Designing a minibinder for a clathrin adaptor appendage domain

How can a small protein grip a surface that mixes oily side chains, charged groups and exposed backbone? Covering nonpolar groups releases water, but any polar group buried with them needs a new partner. The problem here is posed by the Ig-like appendage subdomain of a clathrin adaptor protein from Hexapoda, and the binder is 68 residues long.

Target sequence: MQMITRDQESTAYVPPKVNWLPAEKGKGFDIWGTFSRKNGQISMDMTFTNKAMQPMGGFAIQLNKNSFGLTPAAPLQVPAPLGPGASVEVSIILSTTGAVQRMDPLNNLQVAIKNNIDVFHFACIVPMNVYFMEDGQLDMRVFLST

Starting binder: ESPELRRLKRERRRLLRFLRSKGYRPLVNPNVTTPEELDILVSILKEFKAIYLREERRRRRRGGGSNQ

Modelled complex:
């Protein structure tokens, strides 16, 4: 039985989080994030950290049109204000039903996240492995963007 | 429907069949209907196939295997 062990590892693999919004550019709002697959859906998994000296709240997210038509399935929810020095884990399910527009690279995703201070923009690369349900013969890590 | 749209649909079908034969089932956008949108999807599928083939060749060289 020589299938490489892709099925188990590929469906469970989540790339390490990347610093999508450094606090220096976020006026103290720091975002680390990655993408995963949860129950057959694409999940955008983030850690919000408040490195400012005031509470943060009023969080909302928007995605620009993109090659895959990714759009949030529900509003971003952060139930309590994020106090100075605090962190919170935030996950958002994405659907592939949104408007499509070619990006370069194709898996580039332009994101806007706001809080009570400002609207912050950043780009991230969506690893190709999250677009495919995996039961294939190759380790899905090879489909991660560079 | 236009010949361009028909060609792109055939190419999408061929690419999806290839990937599915290797165990991959892409999450497709069901609202992709125009030639411009479909060309974007085909570009994505081509990129995925290219990555798969490159890694398959690399794996065969390391393992000494042959294409089945």
């Amino acid at each position: 039985m020589q299938m490489i062990t892709r099925d188990q590892e590929s469906t469970a693999y989540v790339p390490p989080k990347v610093n999508w919004l450094p606090a220096e550019k976020g006026k103290g709002f720091d975002i680390w994030g990655t993408f995963s697959r949860k129950n057959g859906q694409i999940s955008m998994d983030m850690t919000f950290t408040n490195k400012a000296m005031q509470p943060m709240g009023g969080f909302a997210i928007q995605l620009n049109k993109n090659s895959f038509g990714l759009t949030p399935a529900a509003p971003l929810q952060v139930p309590a204000p994020l106090g100075p020095g605090a962190s919170v884990e935030v996950s958002i399910i994405l659907s592939t039903t949104g408007a499509v527009q070619r990006m370069d690279p194709l898996n580039n995703l332009q994101v806007a996240i706001k809080n009570n201070i400002d609207v912050f923009h950043f780009a991230c690369i969506v690893p190709m492995n999250v677009y495919f349900m995996e039961d294939g013969q190759l380790d899905m890590r090879v489909f991660l963007s560079t | 429907e236009s010949p361009e749209l028909r060609r792109l649909k055939r190419e999408r079908r061929r690419l999806l069949r290839f990937l599915r034969s290797k165990g991959y089932r892409p999450l497709v956008n069901p609202n992709v209907t125009t030639p411009e949108e479909l060309d974007i999807l085909v570009s994505i599928l081509k990129e995925f196939k290219a990555i798969y083939l490159r890694e398959e060749r690399r794996r065969r060289r390391r393992g000494g295997g042959s294409n089945q």

All structures and binding effects below are computed, and only experiments could confirm them.

The binder starts with two helices, linked by a short strand and loops. Around that strand, Gly23, Arg25 and Leu27 form backbone hydrogen bonds with the target, including its Asp135, Met133 and Tyr131. The binder's second helix lies against the target's Ser67, Phe68, Arg102, Met128 and Phe132, among others. Each mutant is built on the running best, initially the starting binder, and compared with it.

1. What happens on changing tyrosine 24 to leucine, leucine 27 to methionine, glutamate 37 to phenylalanine and isoleucine 44 to asparagine? Predicted affinity falls sharply. The mutant cannot be placed reliably on the target, so its contacts are unknown. Tyr24, Leu27 and Ile44 all cover nonpolar target groups in the starting binder, and disturbing them together may remove too much support.

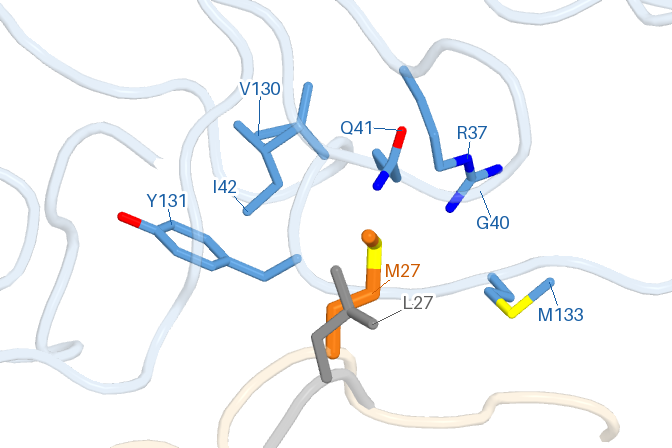
Leucine 27 to methionine near the target's Arg37, Ile42 and Tyr131, with the old side chain gray, the new one orange and target residues blue. Each close-up shows one of several predicted models, with close polar atoms joined by dashes; the description keeps to bonds found in a majority of the models.

2. How does the binder respond to tyrosine 24 to glutamate, glutamate 37 to arginine, isoleucine 51 to aspartate and tyrosine 52 to phenylalanine? There is a large fall in predicted affinity. The binder moves, and although Arg37 meets the target's Val100, Glu24 only grazes the target's Phe132, and positions 51 and 52 lose their hold. Carboxylates are probably poor substitutes for side chains that lay against aromatic rings.

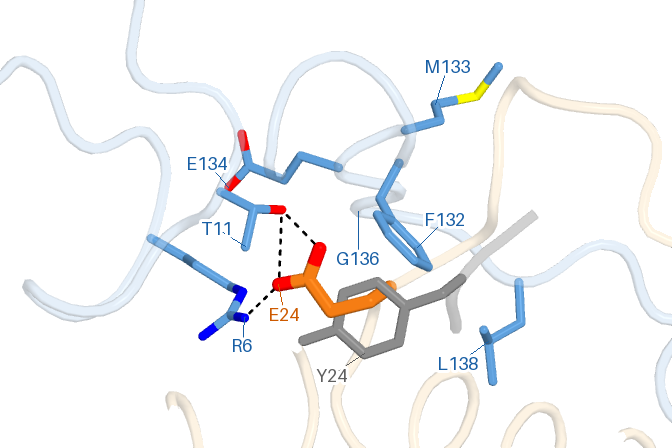
Tyrosine 24 to glutamate, with the target's Arg6, Phe132 and Leu138.

3. What follows from phenylalanine 48 to methionine and arginine 60 to lysine? Predicted affinity rises, and this mutant becomes the running best. In an adjusted pose, Met48 keeps the ring's contacts with the target's Met128 and Phe132 and adds Tyr131. A flexible chain may fit among these groups more easily than a rigid ring. Position 60 stays clear of the target, though its contribution cannot be separated.

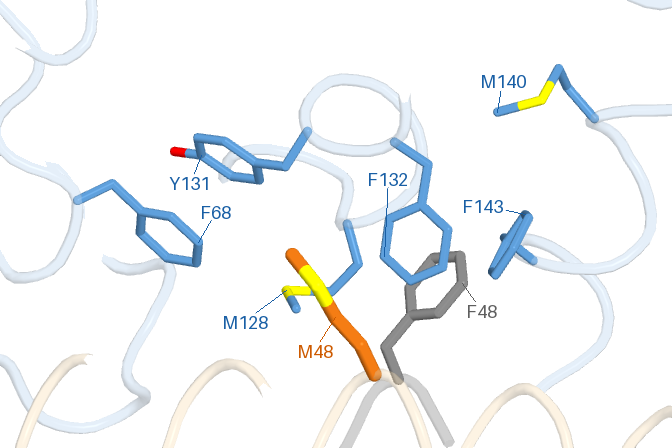
Phenylalanine 48 to methionine among the target's Met128, Tyr131 and Phe132.

4. Where do proline 3 to alanine, valine 32 to glutamine, valine 42 to leucine and glutamine 68 to histidine lead? To a rise in predicted affinity, so all four are carried forward. Only position 32 even brushes the target, at Val100, both before and after. Elsewhere, the binder's Val28 gains the target's Phe68 and Glu37 settles against its Val100, while the loop lets go of its Thr96. The benefit seems indirect.

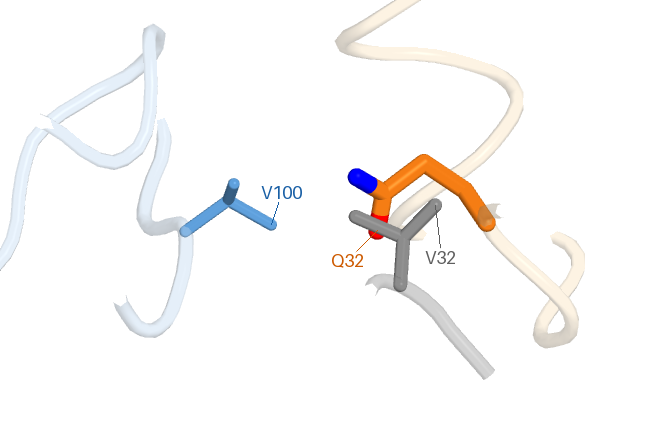
Valine 32 to glutamine beside the target's Val100.

5. What about isoleucine 44 to tyrosine with tyrosine 52 to histidine? Predicted affinity falls. Tyr44 gives up the target's Ser67 and reaches its Met128 and Tyr131, while His52 meets its Leu138. However, the binder shifts, parting Gly23 from the target's Asp135 and Val28 from its Phe68. The larger ring may win new contacts at the expense of the overall fit.

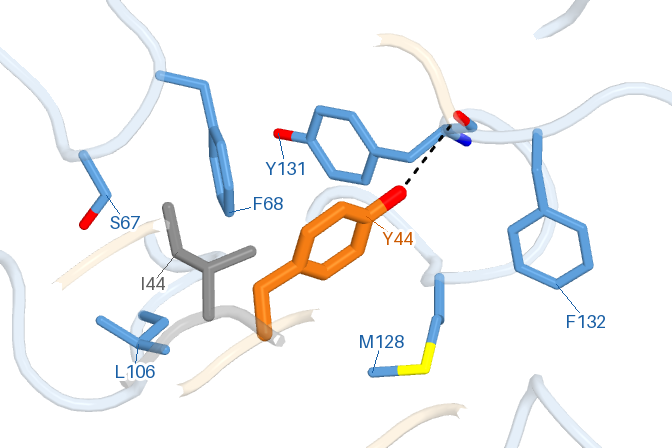
Isoleucine 44 to tyrosine, with the target's Ser67, Phe68, Met128 and Tyr131.

6. What do leucine 8 to lysine and proline 30 to glutamate do? They bring a rise in predicted affinity, making this the running best. Neither position, in the first helix or the loop, holds the target before or after, and the binder's Asp39 loses its salt bridge to the target's Arg102. The contacts do not explain the gain, though charged side chains generally suit positions facing water.

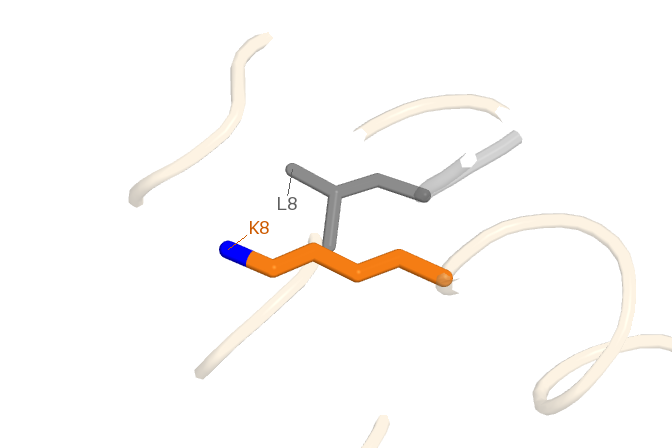
Leucine 8 to lysine, with no target residue near enough to draw.

7. How does a mutant with glutamate 47 to alanine and glutamate 55 to leucine compare? Its predicted affinity falls. Glu47 rests on the target's Met128, whereas the short Ala47 only skims its Leu106. Leu55 finds the target's Phe143, and the repositioned binder gains a salt bridge from Arg25 to the target's Asp135. These additions apparently do not compensate, and glutamate's carbon chain may be useful packing at position 47.

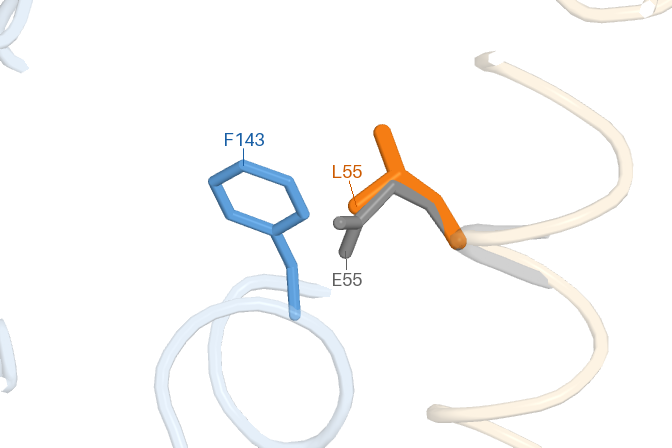
Glutamate 55 to leucine near the target's Phe143, with the old binder overlaid on the new pose.

8. What is the effect of arginine 20 to valine and isoleucine 40 to leucine? Predicted affinity falls steeply. Leu40 keeps the target's Ser67 and Arg102 but trades Gln101 for Val100, and the displaced binder loses Gly23's bond to the target's Asp135. Isoleucine's branching may matter here. Alternatively, Val20, which is away from the target, may weaken the first helix, since valine is a poor helix former.

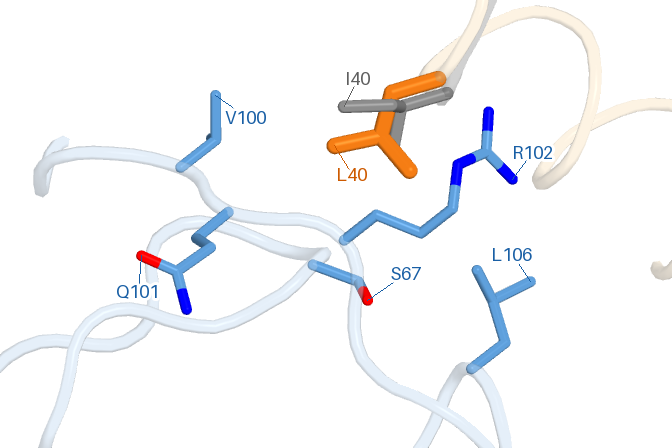
Isoleucine 40 to leucine beside the target's Ser67, Val100, Gln101 and Arg102.

9. What comes of glycine 23 to valine and arginine 62 to lysine? A large fall in predicted affinity. Val23 leans on the target's Phe132 instead of bonding to its Asp135, and Arg25's backbone bond to the target's Met133 also goes. Position 62 makes no lasting contact either way. Glycine permits backbone angles that valine resists, which may be needed at the entrance to the strand.

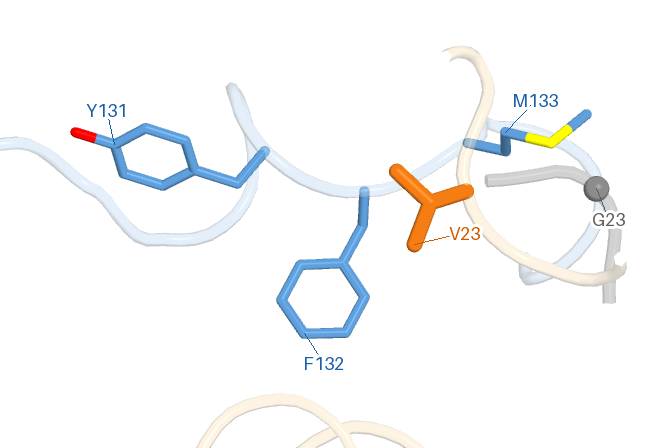
Glycine 23 to valine near the target's Tyr131, Phe132 and Met133, with the old binder overlaid on the new pose.

10. How do arginine 25 to lysine and serine 43 to threonine fare? Predicted affinity falls. Lys25 keeps the backbone bond to the target's Met133 but no longer lies against that residue. Thr43, like serine, bonds to the target's Arg102 and touches its Leu106. The binder shifts and Val28 leaves the target's Phe68, suggesting that shape matters even when charge and hydrogen bonding are conserved.

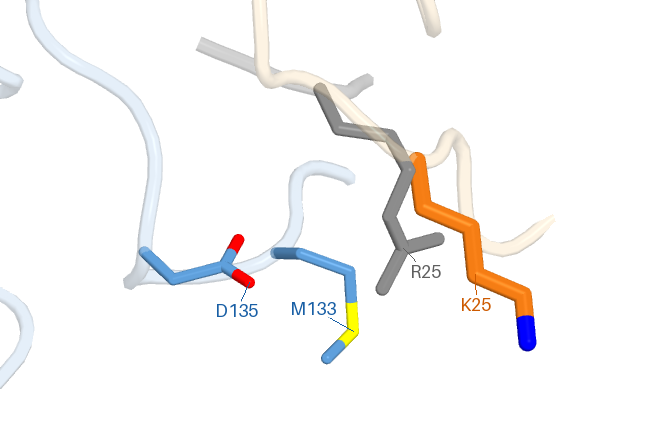
Arginine 25 to lysine beside the target's Met133 and Asp135.

11. What results from methionine 48 to isoleucine and glutamate 55 to phenylalanine? The mutant shows a steep fall in predicted affinity. Ile48 retains the target's Phe132 but loses Tyr131, and Phe55 finds no stable partner. In the altered pose, the binder's Ile44 also leaves the target's Ser67. Isoleucine may lack methionine's reach, while the new ring adds nonpolar surface with nothing to cover.

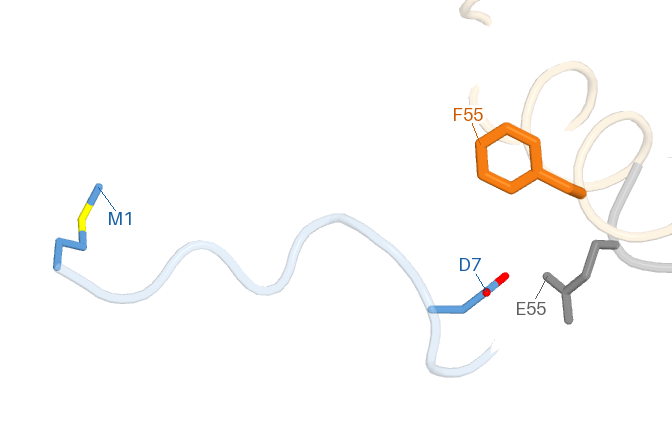
Glutamate 55 to phenylalanine, with the target's Met1 and Asp7.

12. What happens with leucine 27 to arginine and isoleucine 40 to lysine? Predicted affinity falls a long way. Arg27 abandons the target's Tyr131 and Met133 for a backbone bond to Thr96, and Lys40 merely brushes the target's Val100. The strand slips by two residues, so the binder's Gly23 now pairs with Met133 and its Arg25 with Tyr131. Burying charges is costly, and lysine may also be repelled by the target's Arg102.

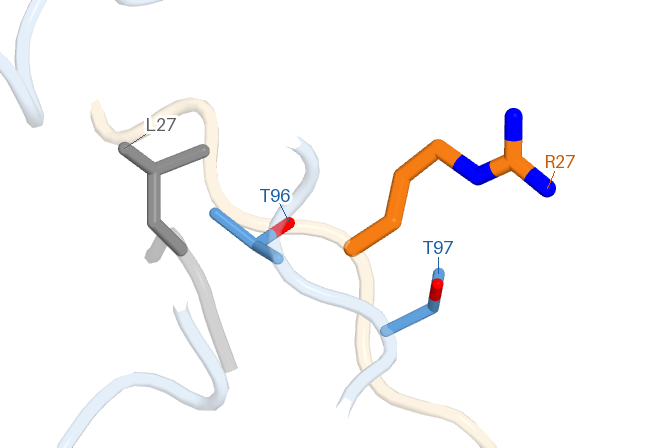
Leucine 27 to arginine near the target's Thr96 and Thr97, with the old binder overlaid on the new pose.

13. And if leucine 27 to arginine is paired with tyrosine 24 to phenylalanine? Again, predicted affinity falls sharply. Here Arg27 keeps the backbone bond to the target's Tyr131 but exchanges Met133 for Ile42, and Phe24 adds the target's Leu138 and Phe143. The binder's Val28 and Ile51 lose the target's Phe68 and Phe132, respectively. Both mutants with Arg27 suggest that this spot prefers a nonpolar side chain, although neither tests it alone.

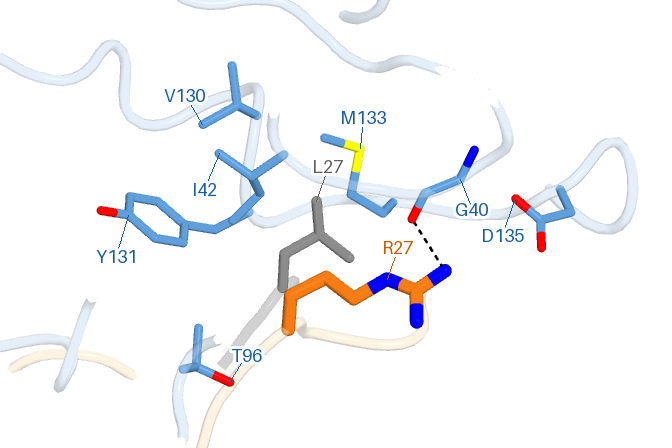
Leucine 27 to arginine among the target's Ile42, Tyr131 and Met133.

14. What do asparagine 29 to lysine and asparagine 67 to glycine bring? A large fall in predicted affinity. Asn29 hardly reaches the target's Thr96, whereas Lys29 bonds to the backbone of its Gly98. Position 67, in the binder's tail, stays free. The new bond accompanies a shift that separates Gly23, Leu27 and Ile51 from the target's Asp135, Met133 and Phe132, probably a poor exchange.

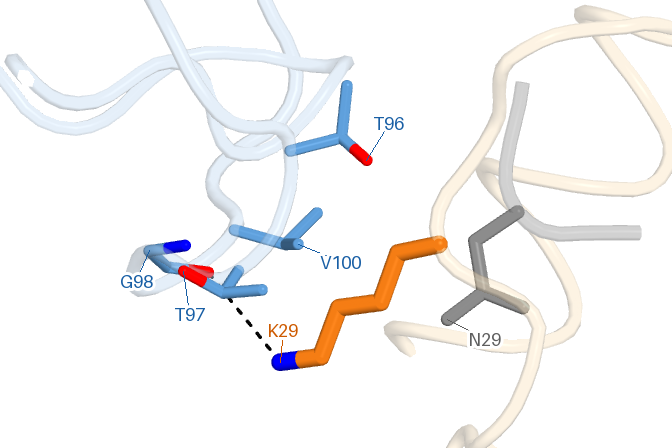
Asparagine 29 to lysine beside the target's Thr96, Thr97 and Gly98.

15. How does the binder take lysine 22 to leucine and tyrosine 24 to serine? Its predicted affinity falls steeply. Leu22 only grazes the target's Gln137. Ser24 bonds to the backbone of the target's Phe132, where tyrosine supplied packing, and the binder's Leu19 moves onto that residue as the pose rearranges. A small hydroxyl seems unable to replace a broad ring.

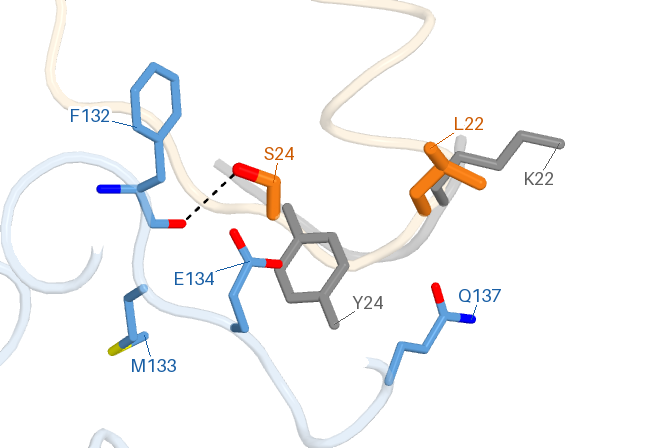
Tyrosine 24 to serine and lysine 22 to leucine near the target's Phe132 and Gln137, with the old binder overlaid on the new pose.

16. What follows from glycine 23 to lysine, asparagine 29 to threonine, glutamine 32 to leucine and isoleucine 40 to aspartate? Predicted affinity falls sharply. No dependable binding position emerges, so new contacts cannot be read. Losing glycine's flexibility beside the target's Asp135, or isoleucine's packing against its Ser67, Gln101 and Arg102, could each contribute.

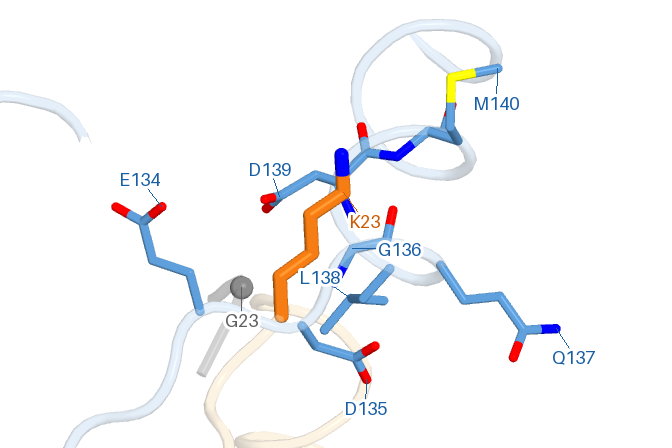
Glycine 23 to lysine near the target's Asp135 and Gly136, with the mutant overlaid on the earlier design's pose.

17. What about arginine 25 to serine, leucine 27 to isoleucine, valine 28 to leucine and glutamate 55 to glutamine? The fall in predicted affinity is large. Ser25 bonds to the target's Arg37 and Phe132 instead of Met133, and Ile27 turns toward the target's Arg37, Gln41 and Ile42. Leu28 keeps the target's Phe68, and Gln55 stays free. With Gly23's bond to the target's Asp135 also gone, disturbed strand pairing is a plausible cause.

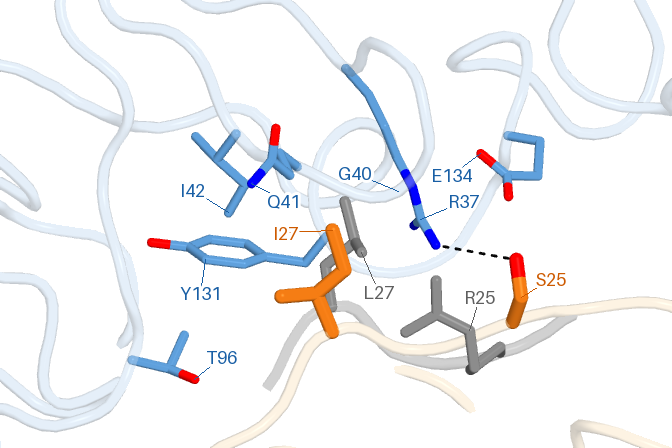
Leucine 27 to isoleucine and arginine 25 to serine near the target's Arg37, Ile42 and Tyr131, with the old binder overlaid on the new pose.

18. How do serine 21 to phenylalanine and serine 43 to tyrosine compare with the running best? Predicted affinity falls by a wide margin. Tyr43 still touches the target's Leu106 but loses serine's hydrogen bond to its Arg102, probably because the hydroxyl sits too far out. Phe21 finds no partner. The binder shifts, lifting Val28 off the target's Phe68 and Ile51 off its Phe132.

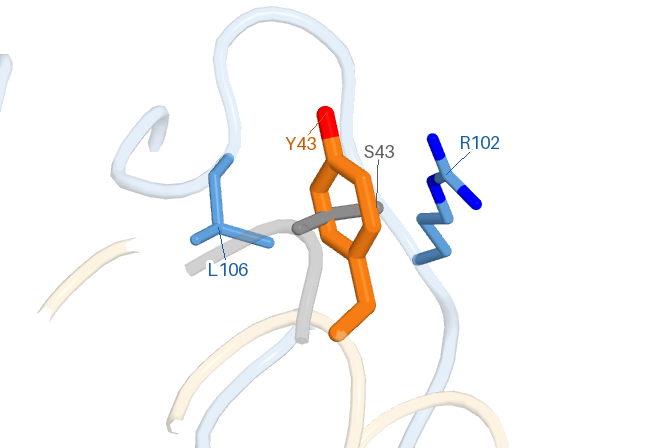
Serine 43 to tyrosine beside the target's Arg102 and Leu106.

19. What happens when glutamine 32 to valine and methionine 48 to phenylalanine restore two starting residues? Predicted affinity falls sharply. Val32 loses the faint contact with the target's Val100. Phe48 touches the target's Met128 as well as Tyr131 and Phe132, but the binder moves and Ile51 leaves Phe132. This fits the inference from mutant 3 that methionine is easier to accommodate, though position 32 may share responsibility.

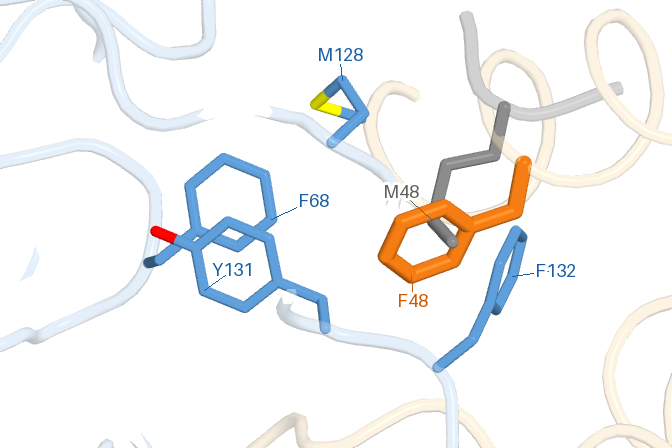
Methionine 48 to phenylalanine among the target's Met128, Tyr131 and Phe132.

The best design overall is mutant 6, which also carries the changes of mutants 3 and 4. Its predicted affinity is far above the starting binder's, and its interface is modelled with confidence.

Final binder: ESAELRRKKRERRRLLRFLRSKGYRPLVNENQTTPEELDILLSILKEMKAIYLREERRRKRRGGGSNH

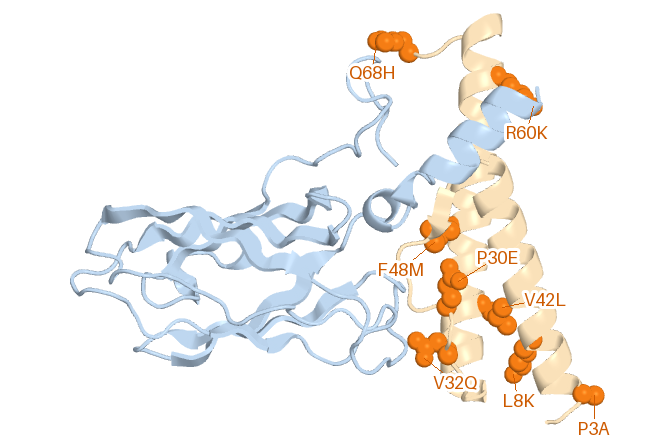
The final complex, with the target pale blue, the binder pale orange and side chains that differ from the start as orange spheres.

What does this target want from a binder? Every mutant combines changes, so preferences at single positions remain inferences. The predictions favor backbone pairing of the binder's Gly23, Arg25 and Leu27 with the target's Asp135, Met133 and Tyr131. They favor a flexible glycine at 23, a tyrosine ring at 24 over the target's Phe132, a long arginine at 25, and nonpolar side chains at 27 and 28, the latter against the target's Phe68.

Along the second helix, they favor isoleucine at 40 and 44, by the target's Ser67, and a small serine at 43 to bond with its Arg102. Glu47, a pliable Met48 and Ile51 together cover the target's Met128, Tyr131 and Phe132. The predictions argue against new charges at binder positions 24, 27, 40 and 51, bulky rings at 43, 44 and 48, and extra contacts that come at the cost of the strand's alignment.